# Reading a nanobody interface on a Xanthomonas diguanylate cyclase

The surface this nanobody covers is a stretch of helix and its neighbouring loops on a diguanylate cyclase from Xanthomonas. Small and nonpolar side chains line one end of the helix, while long polar and charged ones occupy the other.

Target sequence: MMRQLEYRASHDVLTALPNRREAERVLQQWLDEAQAGGAPLALALADIDHFKRINDAHGHEVGDAVLRAVGEVLADQEHAHCFAARHGGEEFLLAVTGLEAAHARALFEQQRQRLGTIAIAADEATVQCTASMGMAMSNEAHSRRELLALADRRLYHAKRQGRDRLIDQ

Starting nanobody: QVQLQESGGGLVQAGGSLRLSCKASGITISSYMMTWYRQAPGKERELVALISEDGLTITVDSVKGRFTISRDNVQNTVYLEMNNLKPEDTAVYYCNALLIKELENYWGQGTQVTVSS

Structure prediction before any mutation:
């Protein structure tokens, strides 16, 4: 019972990923370790491209199926060094500790490509999606808020440059 | 002991082709994200191409359409086919194997690629 209540408080019901509150707790922990001279932290914010269009065209049940599939893809990589969460409605947070920037970028790009393989049947159509990502490293920020803001600005830039891409500068 | 052995580098004229190989021992490459990096003199090491555990491939824009990463799980070898080579491709090329779950990160010794104009 206690573990079930803790799980519900920390996880998103639709995607089964950690929720925003849990993400903020993990990010703060890993950022503290990086700032103490430990393993570096890499953060990415991801948005499902054109998600409103999916809902408008196919209904919210299909949109929820897309979000659930995203959750399954991201959860496959979850372990002691790699974390994923639902950060907002169509926004996801990815984090990895212990990798330098080039390796972290490669890992997030791999996950972004995996999201592009999702295919959801919707009556007579197949719904696919892409994701845009903004990435930031712990050595580029002094606080969790600043780190998230940097990743968010790069995510915005990725969308403005045509979506379906990762920006890390 | 884990070893990644690069081969296939050398001197080639601009517009030419090379095929790099990365033979692995001590690991099974299909369990790892396999990556080619390169480092030119005085520059930071940069990503060139990767192949994920499930076979997804990614190449960077500067070599897209010219370089192809592949692997042979039977030979436990990763390849980088480089076509239409340019002087700016001159670098030491490194093979890398990453298993993030265990923080296993292995590097080869590198192989020199020199493209003359």

Residues are numbered sequentially along each chain, with no antibody numbering scheme. The structures here are computed, and so is every gain, loss or neutral result; none is measured.

At the start, the binder's CDR2 lies across the target's Gln110, Gln113 and Arg114. CDR3 reaches the loops around target His79 and Leu99, and the framework meets target Ala102 and His103. Each step makes one change to the running best and is judged against it.

## Step 1: L56Q

Binder Leu56, in CDR2, rests against target Gln113 and Arg114. With L56Q, the modelled complex seems far more loosely bound, and the change is dropped.

No reliable binding arrangement emerges. Glutamine might look a natural partner for polar residues, but their side chains also have carbon stems, which leucine probably covers better.

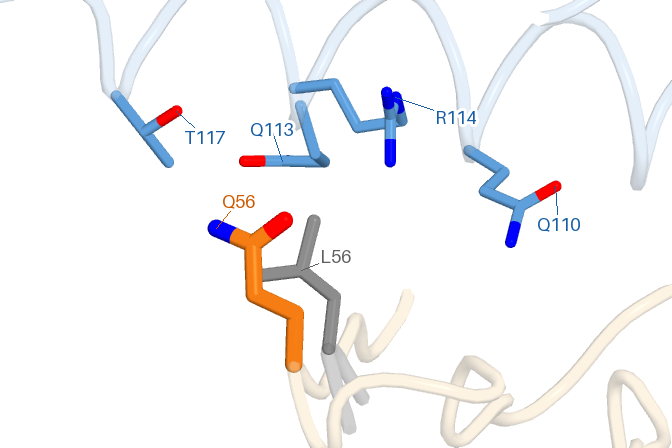
L56Q beside target Gln110, Gln113, Arg114 and Thr117, with the old side chain gray, the new one orange and target residues blue. Throughout, dashed lines are the polar contacts of just the one model drawn; the text follows the consensus of the predictions, so the two can differ.

## Step 2: L56A

L56A trims the same leucine, with its contacts to target Gln113 and Arg114, to a methyl group. Predicted binding falls sharply, so leucine stays.

The binder's placement is again uncertain. Alanine is nonpolar but short, which suggests that reach matters here too.

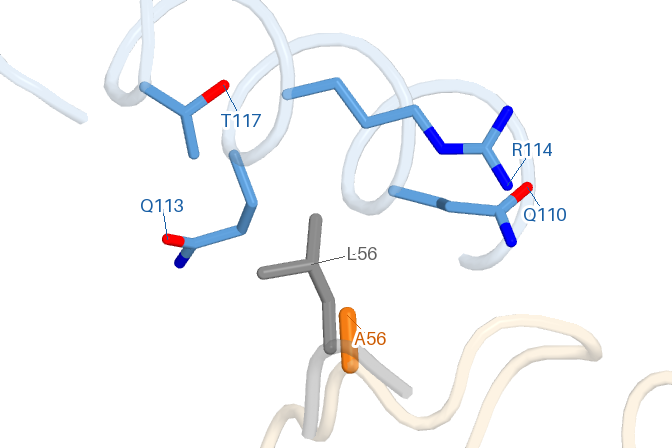
L56A with target Gln110, Gln113, Arg114 and Thr117.

## Step 3: S52Y

Binder Ser52, also in CDR2, sits against target Gln110. S52Y is expected to weaken the complex greatly and is set aside.

The model cannot settle on a position for the binder. A tyrosine ring may simply need more room than this spot beside the helix offers.

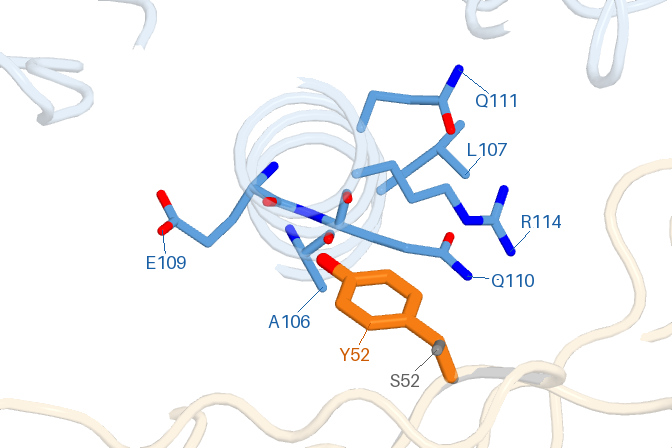
S52Y laid onto the earlier design's pose, with target Ala106, Leu107, Glu109, Gln110, Gln111 and Arg114.

## Step 4: S30R

Binder Ser30, in CDR1, has no lasting contact with the target. With S30R, the predicted complex seems about as tightly bound, and the running best stands.

Arginine finds no steady partner either, so its charge probably goes unused. Elsewhere, binder Asn96 meets target His103, while binder Met33 leaves target Leu107.

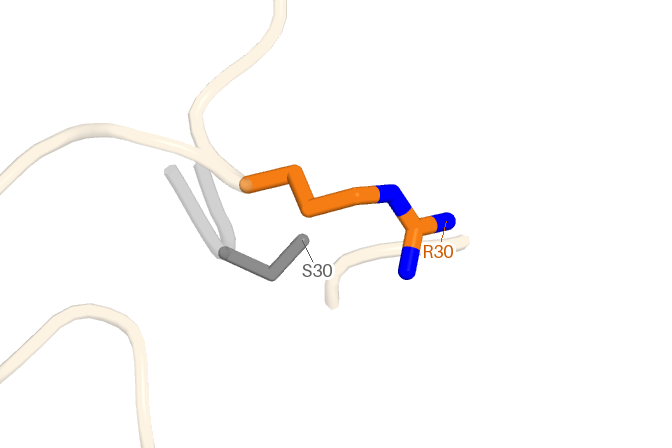
S30R, with no target residue close enough to draw.

## Step 5: L50N

Binder Leu50, in CDR2, touches target Ala106. For L50N, predicted binding moves neither up nor down to speak of, and leucine is retained.

Asparagine keeps that contact and hydrogen-bonds to target Gln110. Binder Tyr37 gains a hydrogen bond to target His103, but binder Met33 loses its hold on the helix. The gains and losses may cancel.

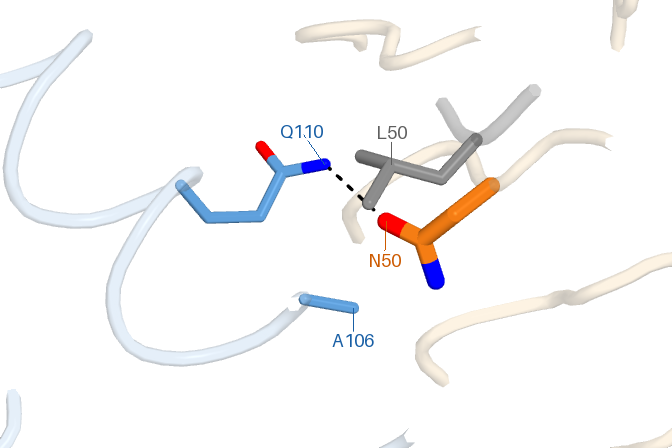
L50N with target Ala106 and Gln110.

## Step 6: L56D

L56D puts a negative charge where binder Leu56 meets target Gln113 and Arg114. It is expected to weaken the complex severely and is discarded.

A salt bridge to the arginine looks plausible on paper, yet no dependable arrangement appears. Aspartate is short and costly to strip of water, and probably cannot replace leucine's nonpolar surface.

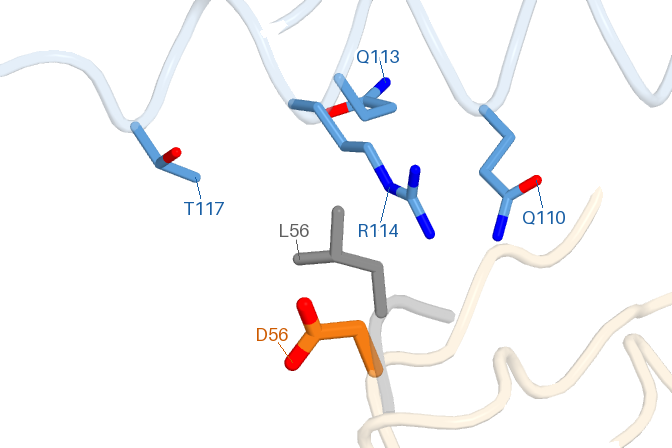
L56D with target Gln110, Gln113, Arg114 and Thr117.

## Step 7: I58V

Binder Ile58, in CDR2, leans on target Glu109 and Gln113. With I58V, the modelled complex seems more tightly bound, and this becomes the running best.

Valine touches the same residues with one carbon fewer. It may fit more comfortably, though the contacts do not explain the gain.

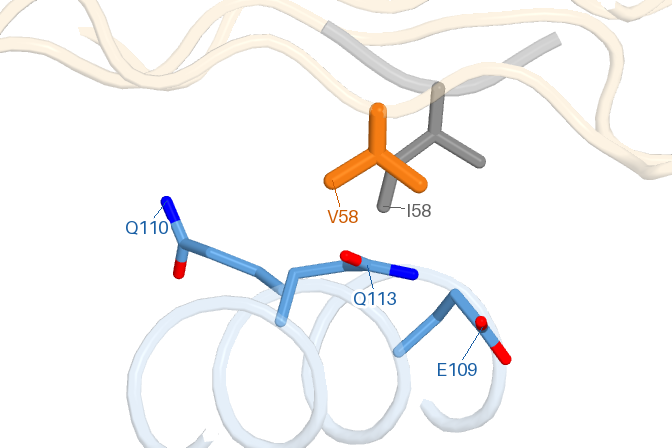
I58V with target Glu109, Gln110 and Gln113.

## Step 8: N105S

Binder Asn105, in CDR3, hydrogen-bonds to target His103. N105S sends predicted binding upward and joins I58V in the running best.

Serine keeps the hydrogen bond. Binder Leu98 now reaches target His103, and binder Leu103 reaches target Gly98 and Leu99. Some contacts disappear, including the salt bridge from binder Glu53 to target Arg114. The shorter side chain may let CDR3 settle closer.

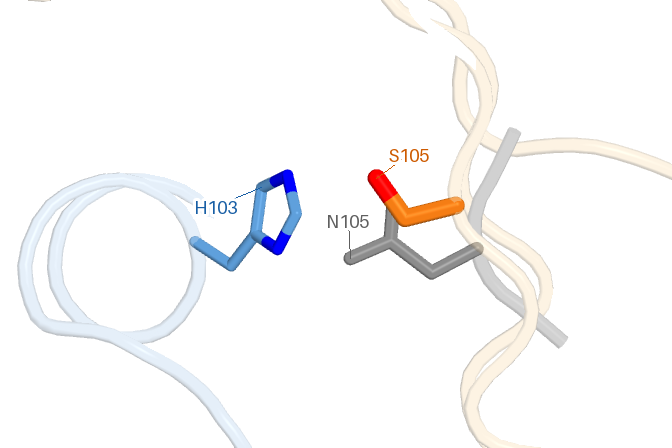
N105S with target His103.

## Step 9: L98Q

Binder Leu98, in CDR3, lies against target Leu99 and His103. L98Q is expected to leave the complex much weaker and is not kept.

The binder has no trustworthy placement. A leucine and a histidine ring offer good nonpolar contact, which a polar amide likely serves poorly.

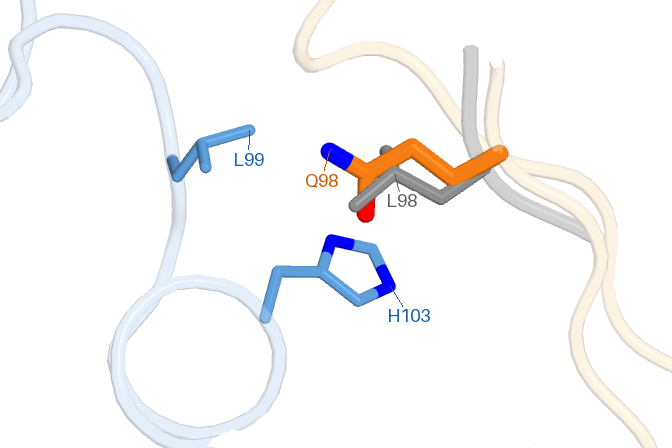
L98Q laid onto the earlier design's pose, with target Leu99 and His103.

## Step 10: L56F

L56F offers an aromatic ring where binder Leu56 touches target Gln113 and Arg114. The modelled complex seems more tightly bound, and the change enters the running best.

Phenylalanine keeps those contacts and extends to target Gln110 and Thr117. Binder Val58 trades target Glu109 for Gln110, and the backbone of binder Thr59 hydrogen-bonds to target Gln113. A broad nonpolar face probably covers the side-chain stems in a way that glutamine, alanine and aspartate cannot.

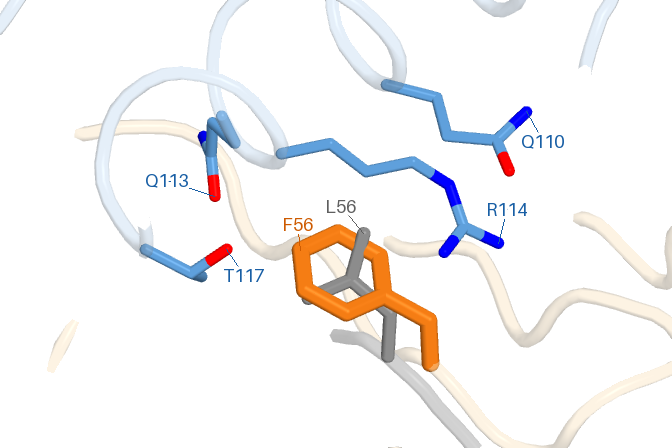
L56F with target Gln110, Gln113, Arg114 and Thr117.

## Step 11: V58D

Binder Val58 now sits against target Gln110 and Gln113. With V58D, predicted binding heads downward, so valine stays.

The binder shifts, and aspartate forms a salt bridge with target Arg105. Binder Tyr37 loses its contact and backbone hydrogen bond with target Ala102, while binder Met33 and Thr35 meet target His103. The new pairings apparently do not repay what the shift costs.

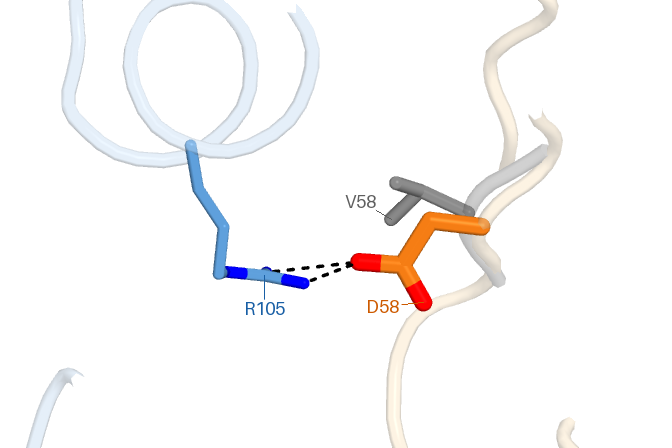
V58D with target Arg105, the old binder laid onto the new pose.

## Step 12: L99S

The binder's own Leu99, in CDR3, makes no steady target contact. L99S is expected to leave binding about unchanged and is not adopted.

Serine is equally detached, although binder Leu103 loses touch with target Leu99. Unlike its neighbour at 98, this side chain seems to contribute little.

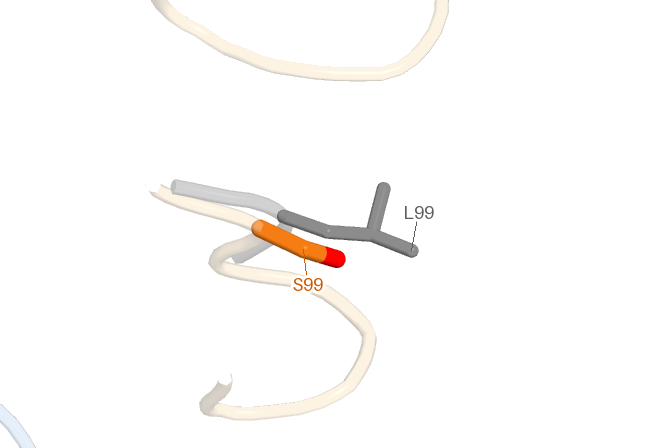
L99S, with no target residue near enough to show.

## Step 13: L103I

Binder Leu103, in CDR3, nestles against target His81, Gly98 and Leu99. With L103I, the modelled complex seems just about as tightly bound, and leucine remains.

Isoleucine reaches the same residues, suggesting that this loop surface accepts either branching pattern.

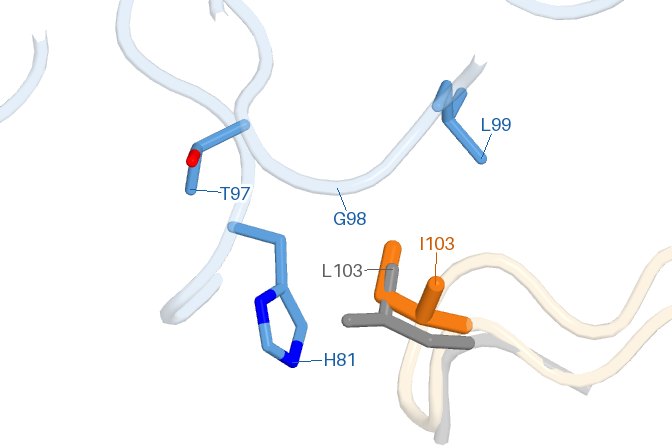
L103I with target His81, Thr97, Gly98 and Leu99.

## Step 14: F56Q

Binder Phe56 spans target Gln110, Gln113, Arg114 and Thr117. For F56Q, predicted binding drops steeply, and the ring is retained.

Glutamine touches only Arg114. The hydrogen bonds from binder Ser52 to target Arg114 and from binder Thr59 to target Gln113 also vanish. A large nonpolar residue at 56 appears to steady the surrounding CDR2 contacts.

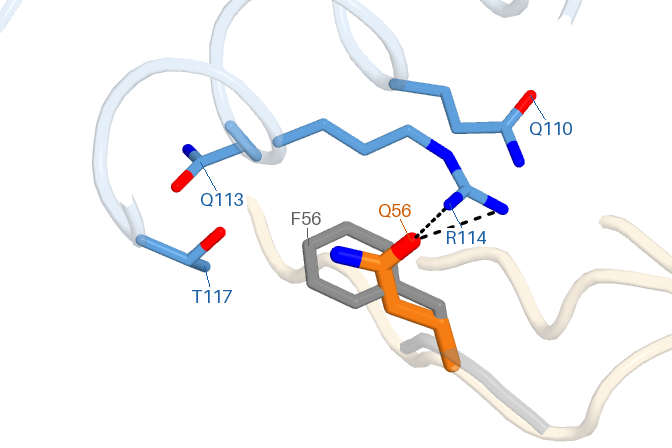
F56Q with target Gln110, Gln113, Arg114 and Thr117.

## Step 15: I100E

Binder Ile100, in CDR3, contacts target His79 and Leu107. I100E is expected to make little difference to the complex, so the running best holds.

Glutamate keeps both contacts, and binder Met33 and Leu98 also reach target Leu107. Its carbon stem may stand in for isoleucine while the charged tip stays in water.

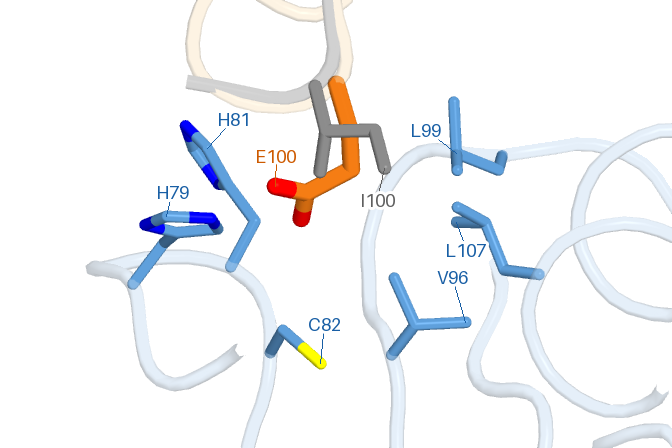
I100E with target His79, His81, Cys82, Val96, Leu99 and Leu107.

## Step 16: S52T

In the running best, binder Ser52 hydrogen-bonds to target Gln110 and Arg114. With S52T, the predicted complex seems about as firmly bound, and serine stays.

Threonine keeps the bond to Arg114 but merely rests against Gln110, which binder Phe56 no longer touches. There seems to be room for a methyl group here, though not for tyrosine's ring.

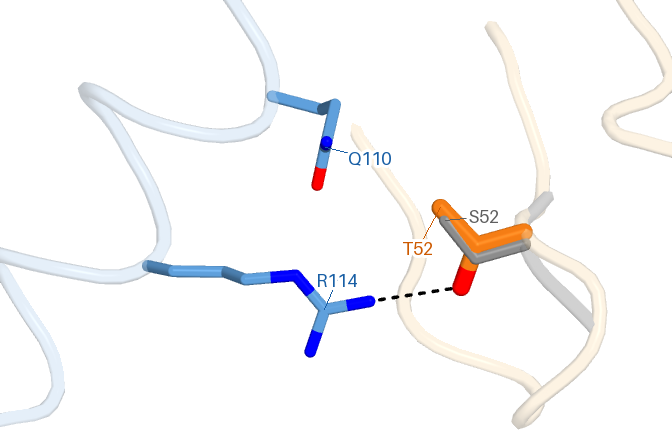
S52T with target Gln110 and Arg114.

## Step 17: L50W

Binder Leu50 now contacts target Ala106 and Gln110. L50W takes predicted binding far downward and is dropped.

No convincing arrangement is found. Since asparagine was tolerated, the likely trouble is tryptophan's bulk crowding the helix.

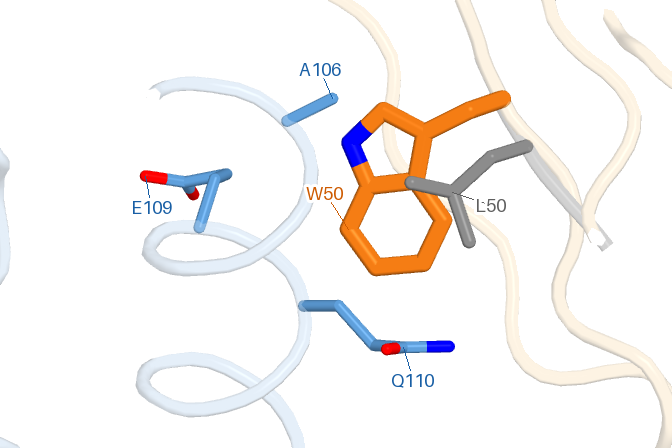
L50W with target Ala106, Glu109 and Gln110.

## Step 18: S105T

Binder Ser105 hydrogen-bonds to target His103. S105T is expected to leave the complex much as it is, and is not carried forward.

Threonine touches the histidine without the hydrogen bond, so that bond may be less important than having a compact side chain here.

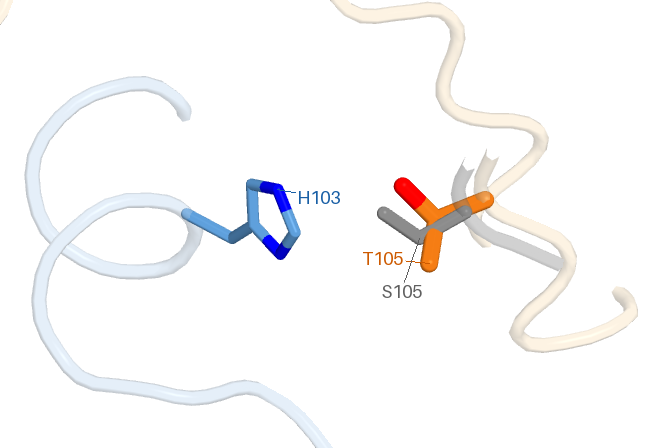
S105T with target His103.

## What this target wants

The best design overall carries I58V, N105S and L56F. It is predicted to bind far better than the start, with a confidently modelled interface.

Final nanobody: QVQLQESGGGLVQAGGSLRLSCKASGITISSYMMTWYRQAPGKERELVALISEDGFTVTVDSVKGRFTISRDNVQNTVYLEMNNLKPEDTAVYYCNALLIKELESYWGQGTQVTVSS

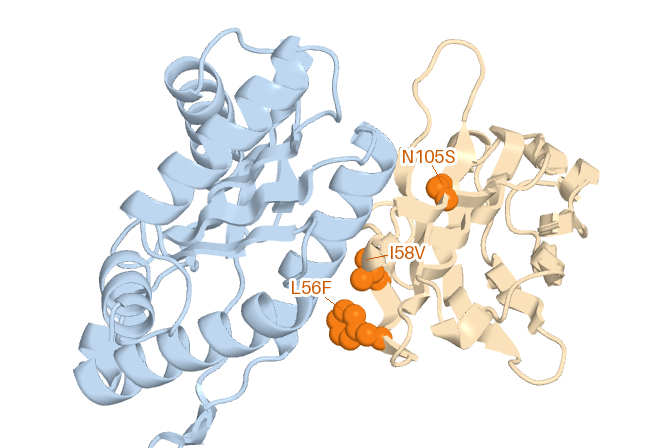
The final complex, with the target pale blue, the binder pale orange and the changed side chains as orange spheres.

The predictions favor a large nonpolar side chain at binder position 56, with phenylalanine the best tried, lying across target Gln110, Gln113, Arg114 and Thr117. Around it they favor valine at 58, a small hydroxyl residue at 52 and a medium-sized residue at 50. Binder Asp54 adds a salt bridge to target Arg114, though its value is untested.

At the other end, they favor binder Leu98 against target Leu99 and His103, a compact residue such as serine at binder 105, and leucine or isoleucine at binder 103. Binder positions 30, 99 and 100 tolerate the changes tried.

The changes to avoid, by these predictions, are small or polar residues at binder 56, glutamine at 98, aspartate at 58, and bulky rings at 50 or 52. Even the polar end of this helix appears to reward nonpolar cover of the right size more than an added charge.